Target, archaeal 30S ribosomal protein S8: MIMVNTLADALNVIKNAERARQKEVIVSPASKLIQRVLRIFQQHAYIGEFERYDDGRQGKFKVALLGRINQCEALLRLNYKFEQYEELERRLLPAPGLGIIILTTNEGIMTMSEADEKGIGGITLAYVY

Starting antibody Fv: VH: QVQLQESGPGLVKPSETLSLTCTVSGFSVDDYNNHWVRQAPGKGLEWLGVIADEGITDYNTPFTSRLTISVDTSKNQFSLKLSSVTAADTAVYYCARGDLGSLDHWGQGTLVTVSS VL: EIVLTQSPDFQSVTPKEKVTITCRASQSIRTSLHWYQQKPDQSPKLLIKHASTLESGIPSRFSGSGSGTDFTLTINSLEAEDAATYYCQQSKDMRLTFGQGTKLEIK

In silico complex, binder last:
Amino acid sequence: MIMVNTLADALNVIKNAERARQKEVIVSPASKLIQRVLRIFQQHAYIGEFERYDDGRQGKFKVALLGRINQCEALLRLNYKFEQYEELERRLLPAPGLGIIILTTNEGIMTMSEADEKGIGGITLAYVY
Amino acid sequence: QVQLQESGPGLVKPSETLSLTCTVSGFSVDDYNNHWVRQAPGKGLEWLGVIADEGITDYNTPFTSRLTISVDTSKNQFSLKLSSVTAADTAVYYCARGDLGSLDHWGQGTLVTVSS
Amino acid sequence: EIVLTQSPDFQSVTPKEKVTITCRASQSIRTSLHWYQQKPDQSPKLLIKHASTLESGIPSRFSGSGSGTDFTLTINSLEAEDAATYYCQQSKDMRLTFGQGTKLEIK
Repeated sequence: MIMVNTLADALNVIKNAERARQKEVIVSPASKLIQRVLRIFQQHAYIGEFERYDDGRQGKFKVALLGRINQCEALLRLNYKFEQYEELERRLLPAPGLGIIILTTNEGIMTMSEADEKGIGGITLAYVY
Repeated sequence: QVQLQESGPGLVKPSETLSLTCTVSGFSVDDYNNHWVRQAPGKGLEWLGVIADEGITDYNTPFTSRLTISVDTSKNQFSLKLSSVTAADTAVYYCARGDLGSLDHWGQGTLVTVSS
Repeated sequence: EIVLTQSPDFQSVTPKEKVTITCRASQSIRTSLHWYQQKPDQSPKLLIKHASTLESGIPSRFSGSGSGTDFTLTINSLEAEDAATYYCQQSKDMRLTFGQGTKLEIK
């Protein structure tokens, strides 16, 4: 069975809109997972404000683009232990301290840096730089 | 007011699939990580797996080939399917809500017996 | 794979006494350890979260301590109703594990 990955679709839409130098983009369908990932993108200044609006279904997000995303992708959902984070960062990000990796953990969705500070493992969701 | 309730058949034949549903109230199933835990008679607690945001799952290693956990947000439910069961799968099955790493609310548990 | 080893497996206890139960992790889990009480024919009940934080509604005679690999659950003045099996659980990894349990019985 082919599993639908709406996070991957959403990030591809954002990436393509960024490359086309658009000022905003519509992401659909909305979901709590996508909202939480976009909040982290916003908190790290990769995107501007975003808002959810009702389309009579699951909703959509309108996302302000800042031209600050060079690459973003959804990741394979793989379990990583806290001790593996340095290696994973070297493999996925272009340089130390550049970009972020986003995980789901027992304590919520957060950046790998936050999970590292807490000393907890997680499942990879996305990266951006 | 937070409640979790397991439901499903109490008797399953060997080699068949054990299927359970947890119905939750007092919270939205997609706002928490939700877990299945079992306890064989007279034994300790055994963690089976978790379902997190939008169907993200992780399973205890011995069960990765046999276990599927799923969620239905419209019904506020999450479910367990364990295939190819044997007598060793006889246990009380609990659903539980995860909050910041702890399991803060549990269902009452349901006994599932695997027998001919 | 984080293994949690509790000690003792069984303990016969007298009311009003101080009781300690230990949980040792096979690797550091910092404070990502939680304690549960399970009475016969009941679901587990959360007592202590994050090594030392008492869950709401739990009597103050229960306390937890420790970090890293060594953790302790303490009952400062045992009540008869505290006869139960106690489990520790780690949440450092997405994949949770429980200790094997410690059964307390009343003398």

Antibody residues are labelled heavy or light and numbered sequentially along each chain; residues without a chain label belong to the target. All structures and binding outcomes were computed, and none was measured.

The site centred on the target's T104, T105, N106 and E107 and the neighbouring stretch from E117 to L125. Around it lay the basic residues K32, R36, R77 and K81, along with L33, N79 and F82. Each variant was made from, and compared with, the best design so far.

## Variant 1

Heavy G101Y + light R30N replaced a CDR-H3 glycine whose backbone hydrogen-bonded to that of target N106, and a CDR-L1 arginine that lay against F82 and G119 and bonded to the E117 backbone. The pair pushed predicted binding sharply downward and was dropped. No reliable pose emerged, so new contacts could not be assigned. Tyrosine may not fit where glycine approached the target so closely, although losing the arginine could also have mattered.

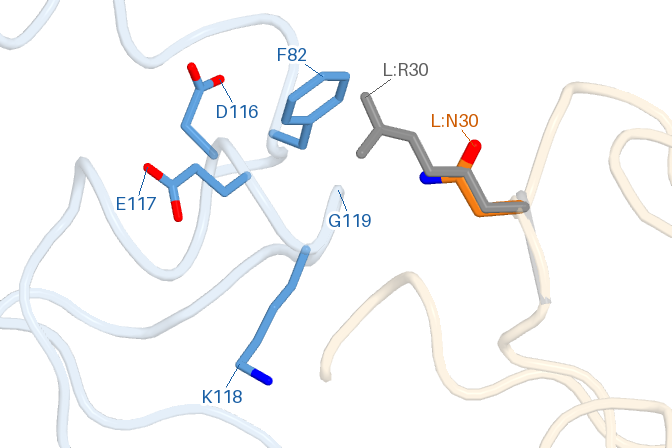
Light R30N, laid onto the earlier pose near target F82 and D116 to G119, with the old side chain gray, the new one orange and target residues blue. Throughout, dashed lines are the polar contacts of just the one model drawn; the text counts only contacts that most of the models share.

## Variant 2

Heavy D58E + light S91A lengthened a CDR-H2 aspartate that hydrogen-bonded to target N79 and rested on I123, and trimmed a CDR-L3 serine whose backbone bonded to N106. The computed binding outlook was negative, and the starting design stayed. Light A91 kept the backbone bond, but heavy E58 only grazed N79 and I123. The extra methylene may have carried the carboxylate out of position.

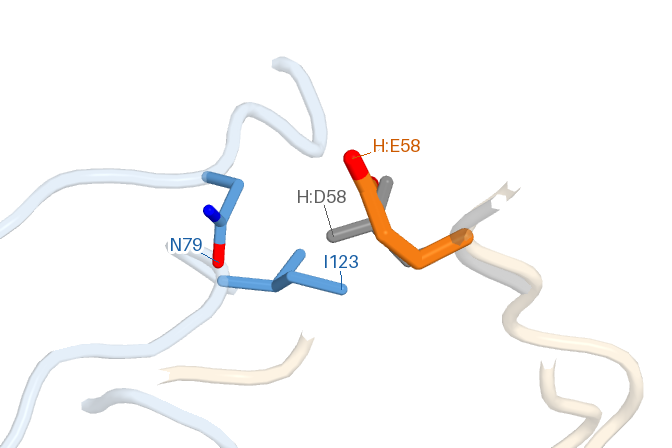
Heavy D58E beside target N79 and I123.

## Variant 3

Heavy D30Y + heavy T57F + light R30Y introduced three aromatic rings. Heavy D30 in CDR-H1 had formed a salt bridge with target K32, heavy T57 had brushed I123, and light R30 had contacted F82, E117 and G119. Predicted recognition of the target was far poorer, and the swaps were discarded. Both heavy-chain rings made only marginal contact, light Y30 retained just G119, and heavy D53 lost its salt bridge to R36. Two new hydrogen bonds elsewhere apparently could not offset the lost charge pairs and packing.

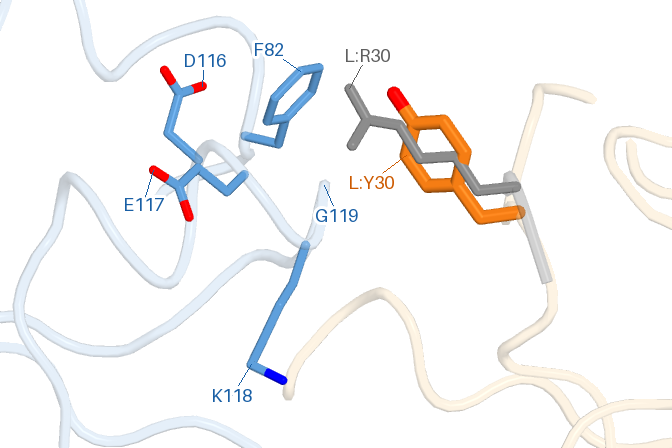
Light R30Y with target F82 and D116 to G119.

## Variant 4

Heavy D30E + light R95Y extended the aspartate paired with target K32 and replaced a CDR-L3 arginine that scarcely reached N79. Once these swaps were made, the modelled interaction was undermined, and neither was kept. Heavy E30 still leaned on K32 but formed no salt bridge, light Y95 found no stable partner, and heavy I56 lost its packing against L125. Conserving the charge had not conserved the ion pair, which may account for part of the decline.

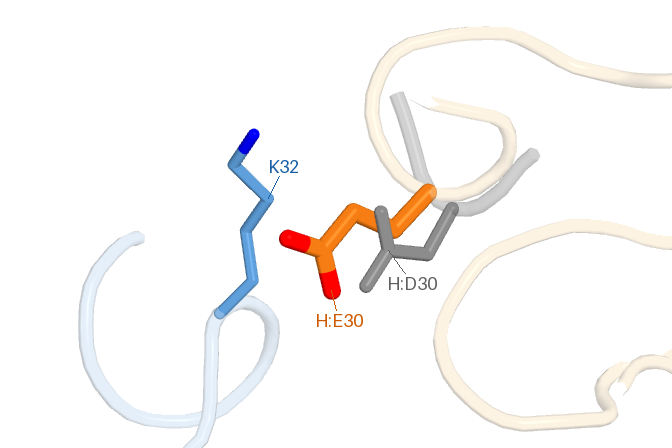
Heavy D30E next to target K32.

## Variant 5

Heavy D31W + heavy G101Y removed a second CDR-H1 salt bridge to target K32 and again replaced the glycine bonded to N106. With both applied, expected binding was greatly reduced, so the starting design remained. The complex could not be placed with confidence. Both variants carrying heavy G101Y had now behaved this way, suggesting little room beside N106, though that swap was never tested alone.

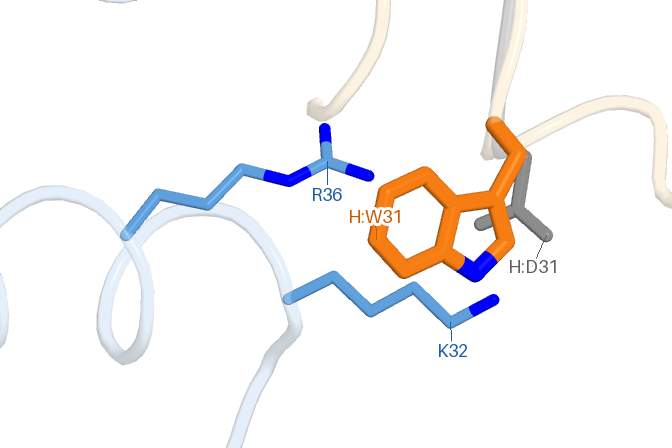
Heavy D31W, laid onto the earlier pose near target K32 and R36.

## Variant 6

Light K92R + light D93S + light L96G reworked CDR-L3. Light K92 had contacted target F82, paired with E83 and bonded backbone to backbone with G121. Light D93 had paired with K81 and bonded through its backbone to N106, which light L96 only skimmed. The variant's predicted grip loosened drastically, and it was set aside. No dependable pose was available to show why. Losing the acid facing K81, or making the loop more flexible with glycine, were both plausible causes.

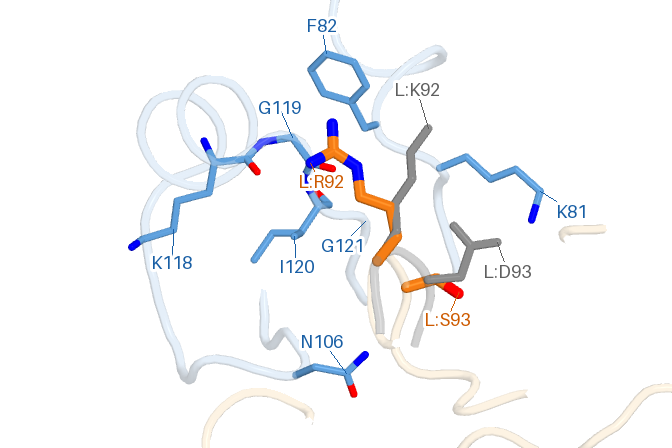
Light K92R + light D93S, laid onto the earlier pose near target K81, F82, N106 and G121.

## Variant 7

Heavy E54P + heavy D58S removed two CDR-H2 acids, the first resting on target L33 and the second contacting N79 and I123. Together they moved predicted binding essentially nowhere and were not adopted. Both new side chains touched the target only faintly. However, the heavy D30 backbone gained a hydrogen bond to R36 and light M94 settled against N79, which may have compensated.

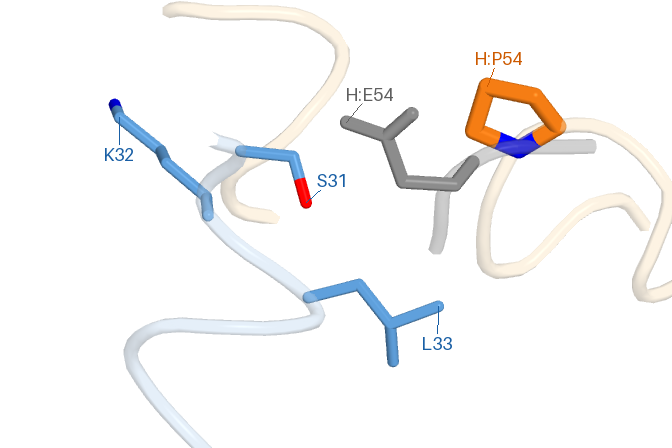
Heavy E54P near target S31, K32 and L33.

## Variant 8

Heavy L100N + light M94T made two hydrophobic positions polar. The CDR-H3 leucine had lain against target E107, and the CDR-L3 methionine against T105, N106 and I123. The computed binding outlook was roughly neutral, leaving the starting design in place. Heavy N100 made little contact, whereas light T94 hydrogen-bonded to N79 and met G122. These gains perhaps balanced the lost packing.

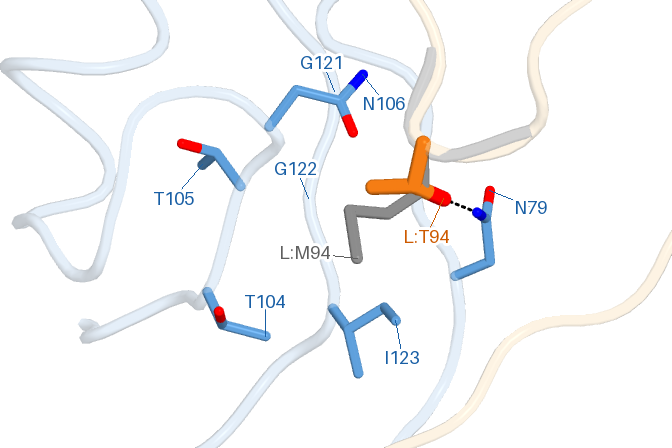
Light M94T among target N79, T105, N106, G122 and I123.

## Variant 9

Light S32Y + light R95E changed two residues with only glancing contacts, the CDR-L1 serine at target I120 and the CDR-L3 arginine at N79. Predicted recognition was better, and this became the best design so far. Light Y32 packed against E107 and I120 and hydrogen-bonded to the K118 backbone. Nearby, light R30 also bonded to that backbone, and light H50 to E107. Light E95 still hardly reached N79. The tyrosine seemed to fill unused space, but the charge reversal near a basic surface could also have helped.

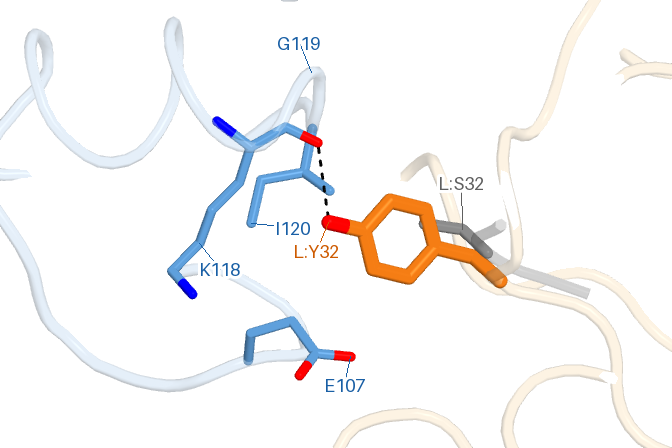
Light S32Y with target E107, K118, G119 and I120.

## Variant 10

Light K92Y + light D93Q removed the charges paired with target E83 and K81, respectively, at positions whose backbones bonded to G121 and N106. Once the swaps were made, the modelled interaction was severely undermined, and variant 9 was retained. The pose was too uncertain to read. As in variant 6, both positions had changed together, suggesting that this part of CDR-L3 anchored the interface.

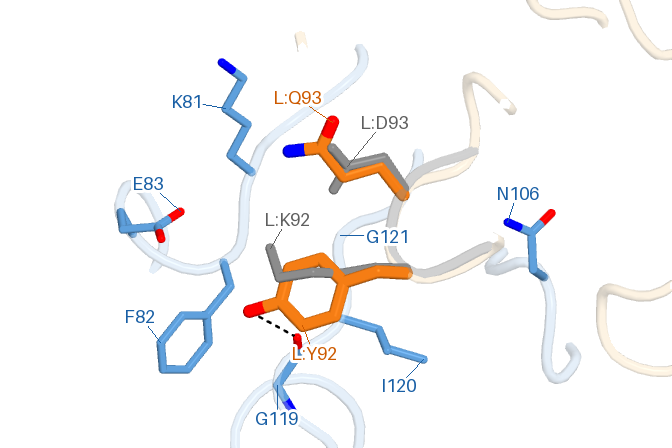
Light K92Y + light D93Q near target K81, F82, E83, N106 and G121.

## Variant 11

Heavy D58G + light L96T removed the side chain contacting target N79 and I123 and shortened the leucine at the fringe of N106. With the pair applied, binding was predicted to be reduced, and neither swap was carried forward. Heavy G58 barely reached I123, light T96 had no persistent contact, and light D93 no longer packed against K81. Since serine at heavy 58 had been tolerated in variant 7, glycine's flexibility or poorer support for CDR-L3 seemed likelier causes than the missing hydrogen bond alone.

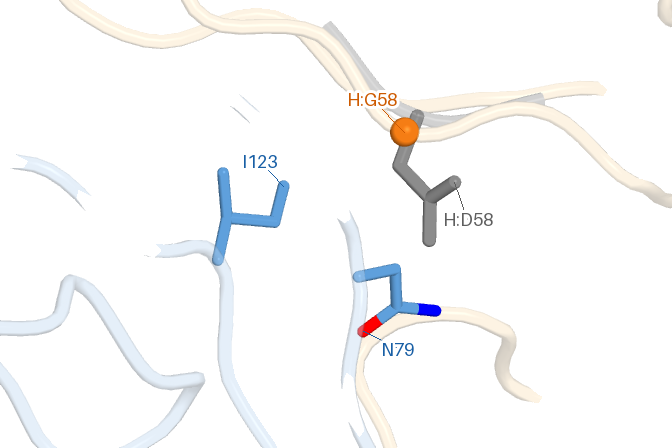
Heavy D58G beside target N79 and I123.

## Variant 12

Heavy N33H + heavy I56V enlarged a CDR-H1 residue that by now only brushed target T105 and N106, and trimmed a CDR-H2 isoleucine nestled among L33, R77, T104, I123 and L125. The predicted grip tightened, making this the best design so far. Heavy H33 touched the target lightly, and heavy V56 kept only R77 and I123, so their own contacts did not explain the gain. It may have come from CDR-H2 resettling: heavy D53 now hydrogen-bonded to T104 and met I109, while heavy E54 bonded to the K32 backbone.

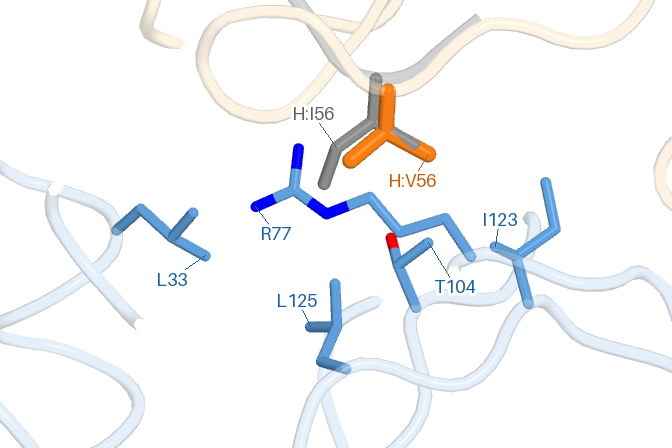
Heavy I56V among target L33, R77, T104, I123 and L125.

## Variant 13

Heavy S28D + light Y32N replaced a CDR-H1 serine that grazed target K32 and the tyrosine lying against E107, K118 and I120. The swaps pushed predicted binding downward and were dropped. Heavy D28 found no lasting partner. Light N32 lost the ring's packing and its bond to the K118 backbone, while light H50 and heavy E54 also lost hydrogen bonds. Asparagine was probably too short to span the gap.

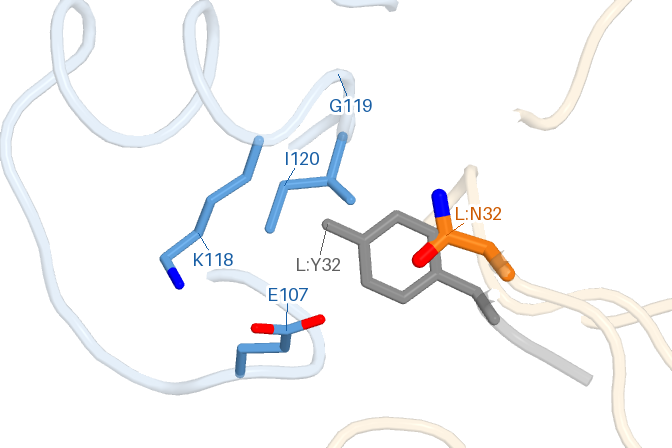
Light Y32N with target E107, K118, G119 and I120.

## Variant 14

Heavy V56I + light Y32N restored isoleucine where valine contacted target R77 and I123, and again removed the ring facing E107, K118 and I120. The computed binding outlook was negative, so variant 12 stood. Heavy I56 regained T104, but light N32 made only faint contacts and the bond from light H50 to E107 again disappeared. The repeated pattern pointed to the missing tyrosine as the likely cause.

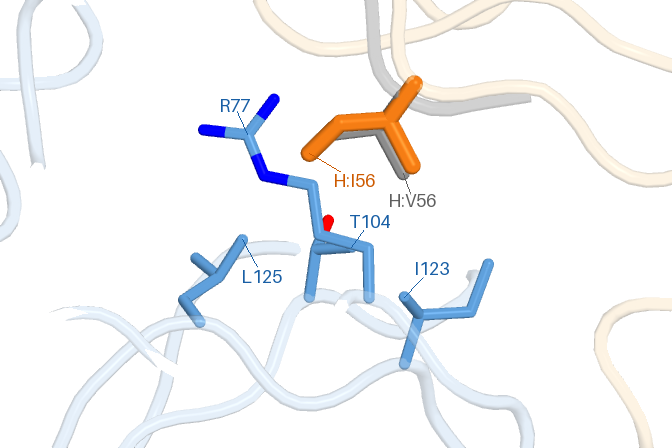
Heavy V56I near target R77, T104, I123 and L125.

## Variant 15

Light K92R + light L96I conservatively changed the lysine contacting target F82 and G121 and the leucine skimming N106. Predicted recognition was intact but no better, and the swaps were not kept. Light R92 preserved both contacts and formed a salt bridge with E83, a gain possibly cancelled by its closeness to the positive K81. Light I96 remained peripheral. This tolerance suggested that the other two swaps in variant 6 had been the more damaging.

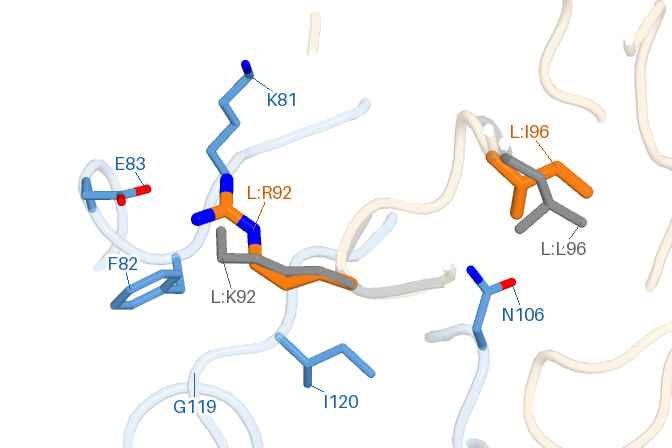
Light K92R + light L96I near target K81, F82, E83 and N106.

## Variant 16

Heavy D58V + light H50R replaced the aspartate contacting target N79 and I123 and the CDR-L2 histidine hydrogen-bonded to E107. With both applied, expected binding was about maintained, and variant 12 remained the best design so far. Heavy V58 rested on I123, light R50 formed a salt bridge with E107, and light E95 picked up a hydrogen bond to N79. Heavy E54 lost its bonds to the K32 and L33 backbones, perhaps offsetting those gains.

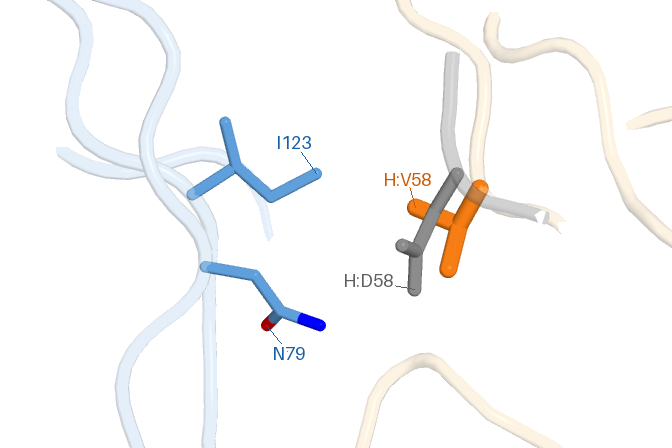
Heavy D58V beside target N79 and I123.

## Variant 17

Heavy D58L + heavy G98L + light S91G changed the same aspartate, a CDR-H3 glycine with no stable target contact, and the serine that lay against N106 and bonded to it through the backbone. The modelled grip tightened, and all three swaps were kept. Heavy L58 packed against N79, heavy L98 reached N106, and light G91 retained the backbone bond. Heavy H33 gained a hydrogen bond to T104, although heavy D30 lost its salt bridge to K32. Closer enclosure of T104 to N106 was a plausible reason, but no single swap could be credited.

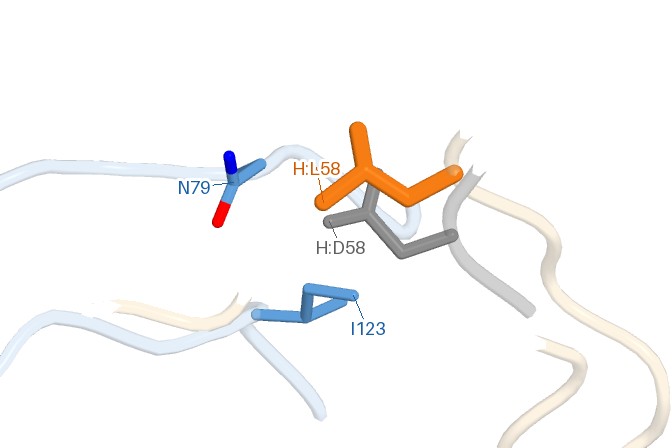
Heavy D58L beside target N79 and I123.

## Final design

Variant 17 was the overall best and was predicted to bind far better than the start. It carried heavy N33H + I56V + D58L + G98L and light S32Y + S91G + R95E, and its interface was modelled with confidence.

Final sequence: VH: QVQLQESGPGLVKPSETLSLTCTVSGFSVDDYHNHWVRQAPGKGLEWLGVIADEGVTLYNTPFTSRLTISVDTSKNQFSLKLSSVTAADTAVYYCARLDLGSLDHWGQGTLVTVSS VL: EIVLTQSPDFQSVTPKEKVTITCRASQSIRTYLHWYQQKPDQSPKLLIKHASTLESGIPSRFSGSGSGTDFTLTINSLEAEDAATYYCQQGKDMELTFGQGTKLEIK

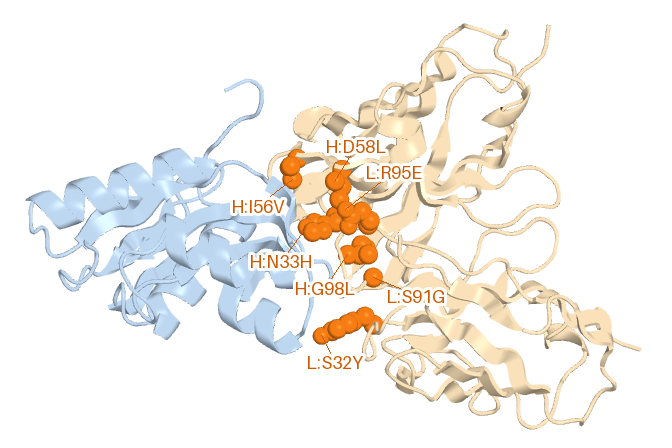
The final complex, with the target pale blue, the binder pale orange and side chains that differ from the start as orange spheres.

## What the target wants from a binder

The predictions favored a close fit around target T104 to E107. Heavy G101, light G91 and light D93 offered backbone hydrogen bonds to N106, leucines at heavy 98 and 100 supplied packing, and heavy H33 and heavy D53 bonded to T104. Alongside, they favored tyrosine at light 32, able both to cover E107 and I120 and to reach the K118 backbone.

At the basic rim, the favored design placed acids at heavy 31 for K32, heavy 54 for R77, and light 93 and 95 for K81. Long basic side chains suited light 30, by the E117 backbone, and light 92, against F82. Aliphatic residues at heavy 56 and 58, with light M94, covered I123 and N79, although heavy 58 and light 94 also tolerated small polar residues.

Because swaps always came in groups, the cautions are inferences. The predictions argued against bulk at heavy 101, aromatic replacements for the charged residues at heavy 30 and 31 or light 30 and 92, removing the acid at light 93, and shrinking light Y32 or light L96.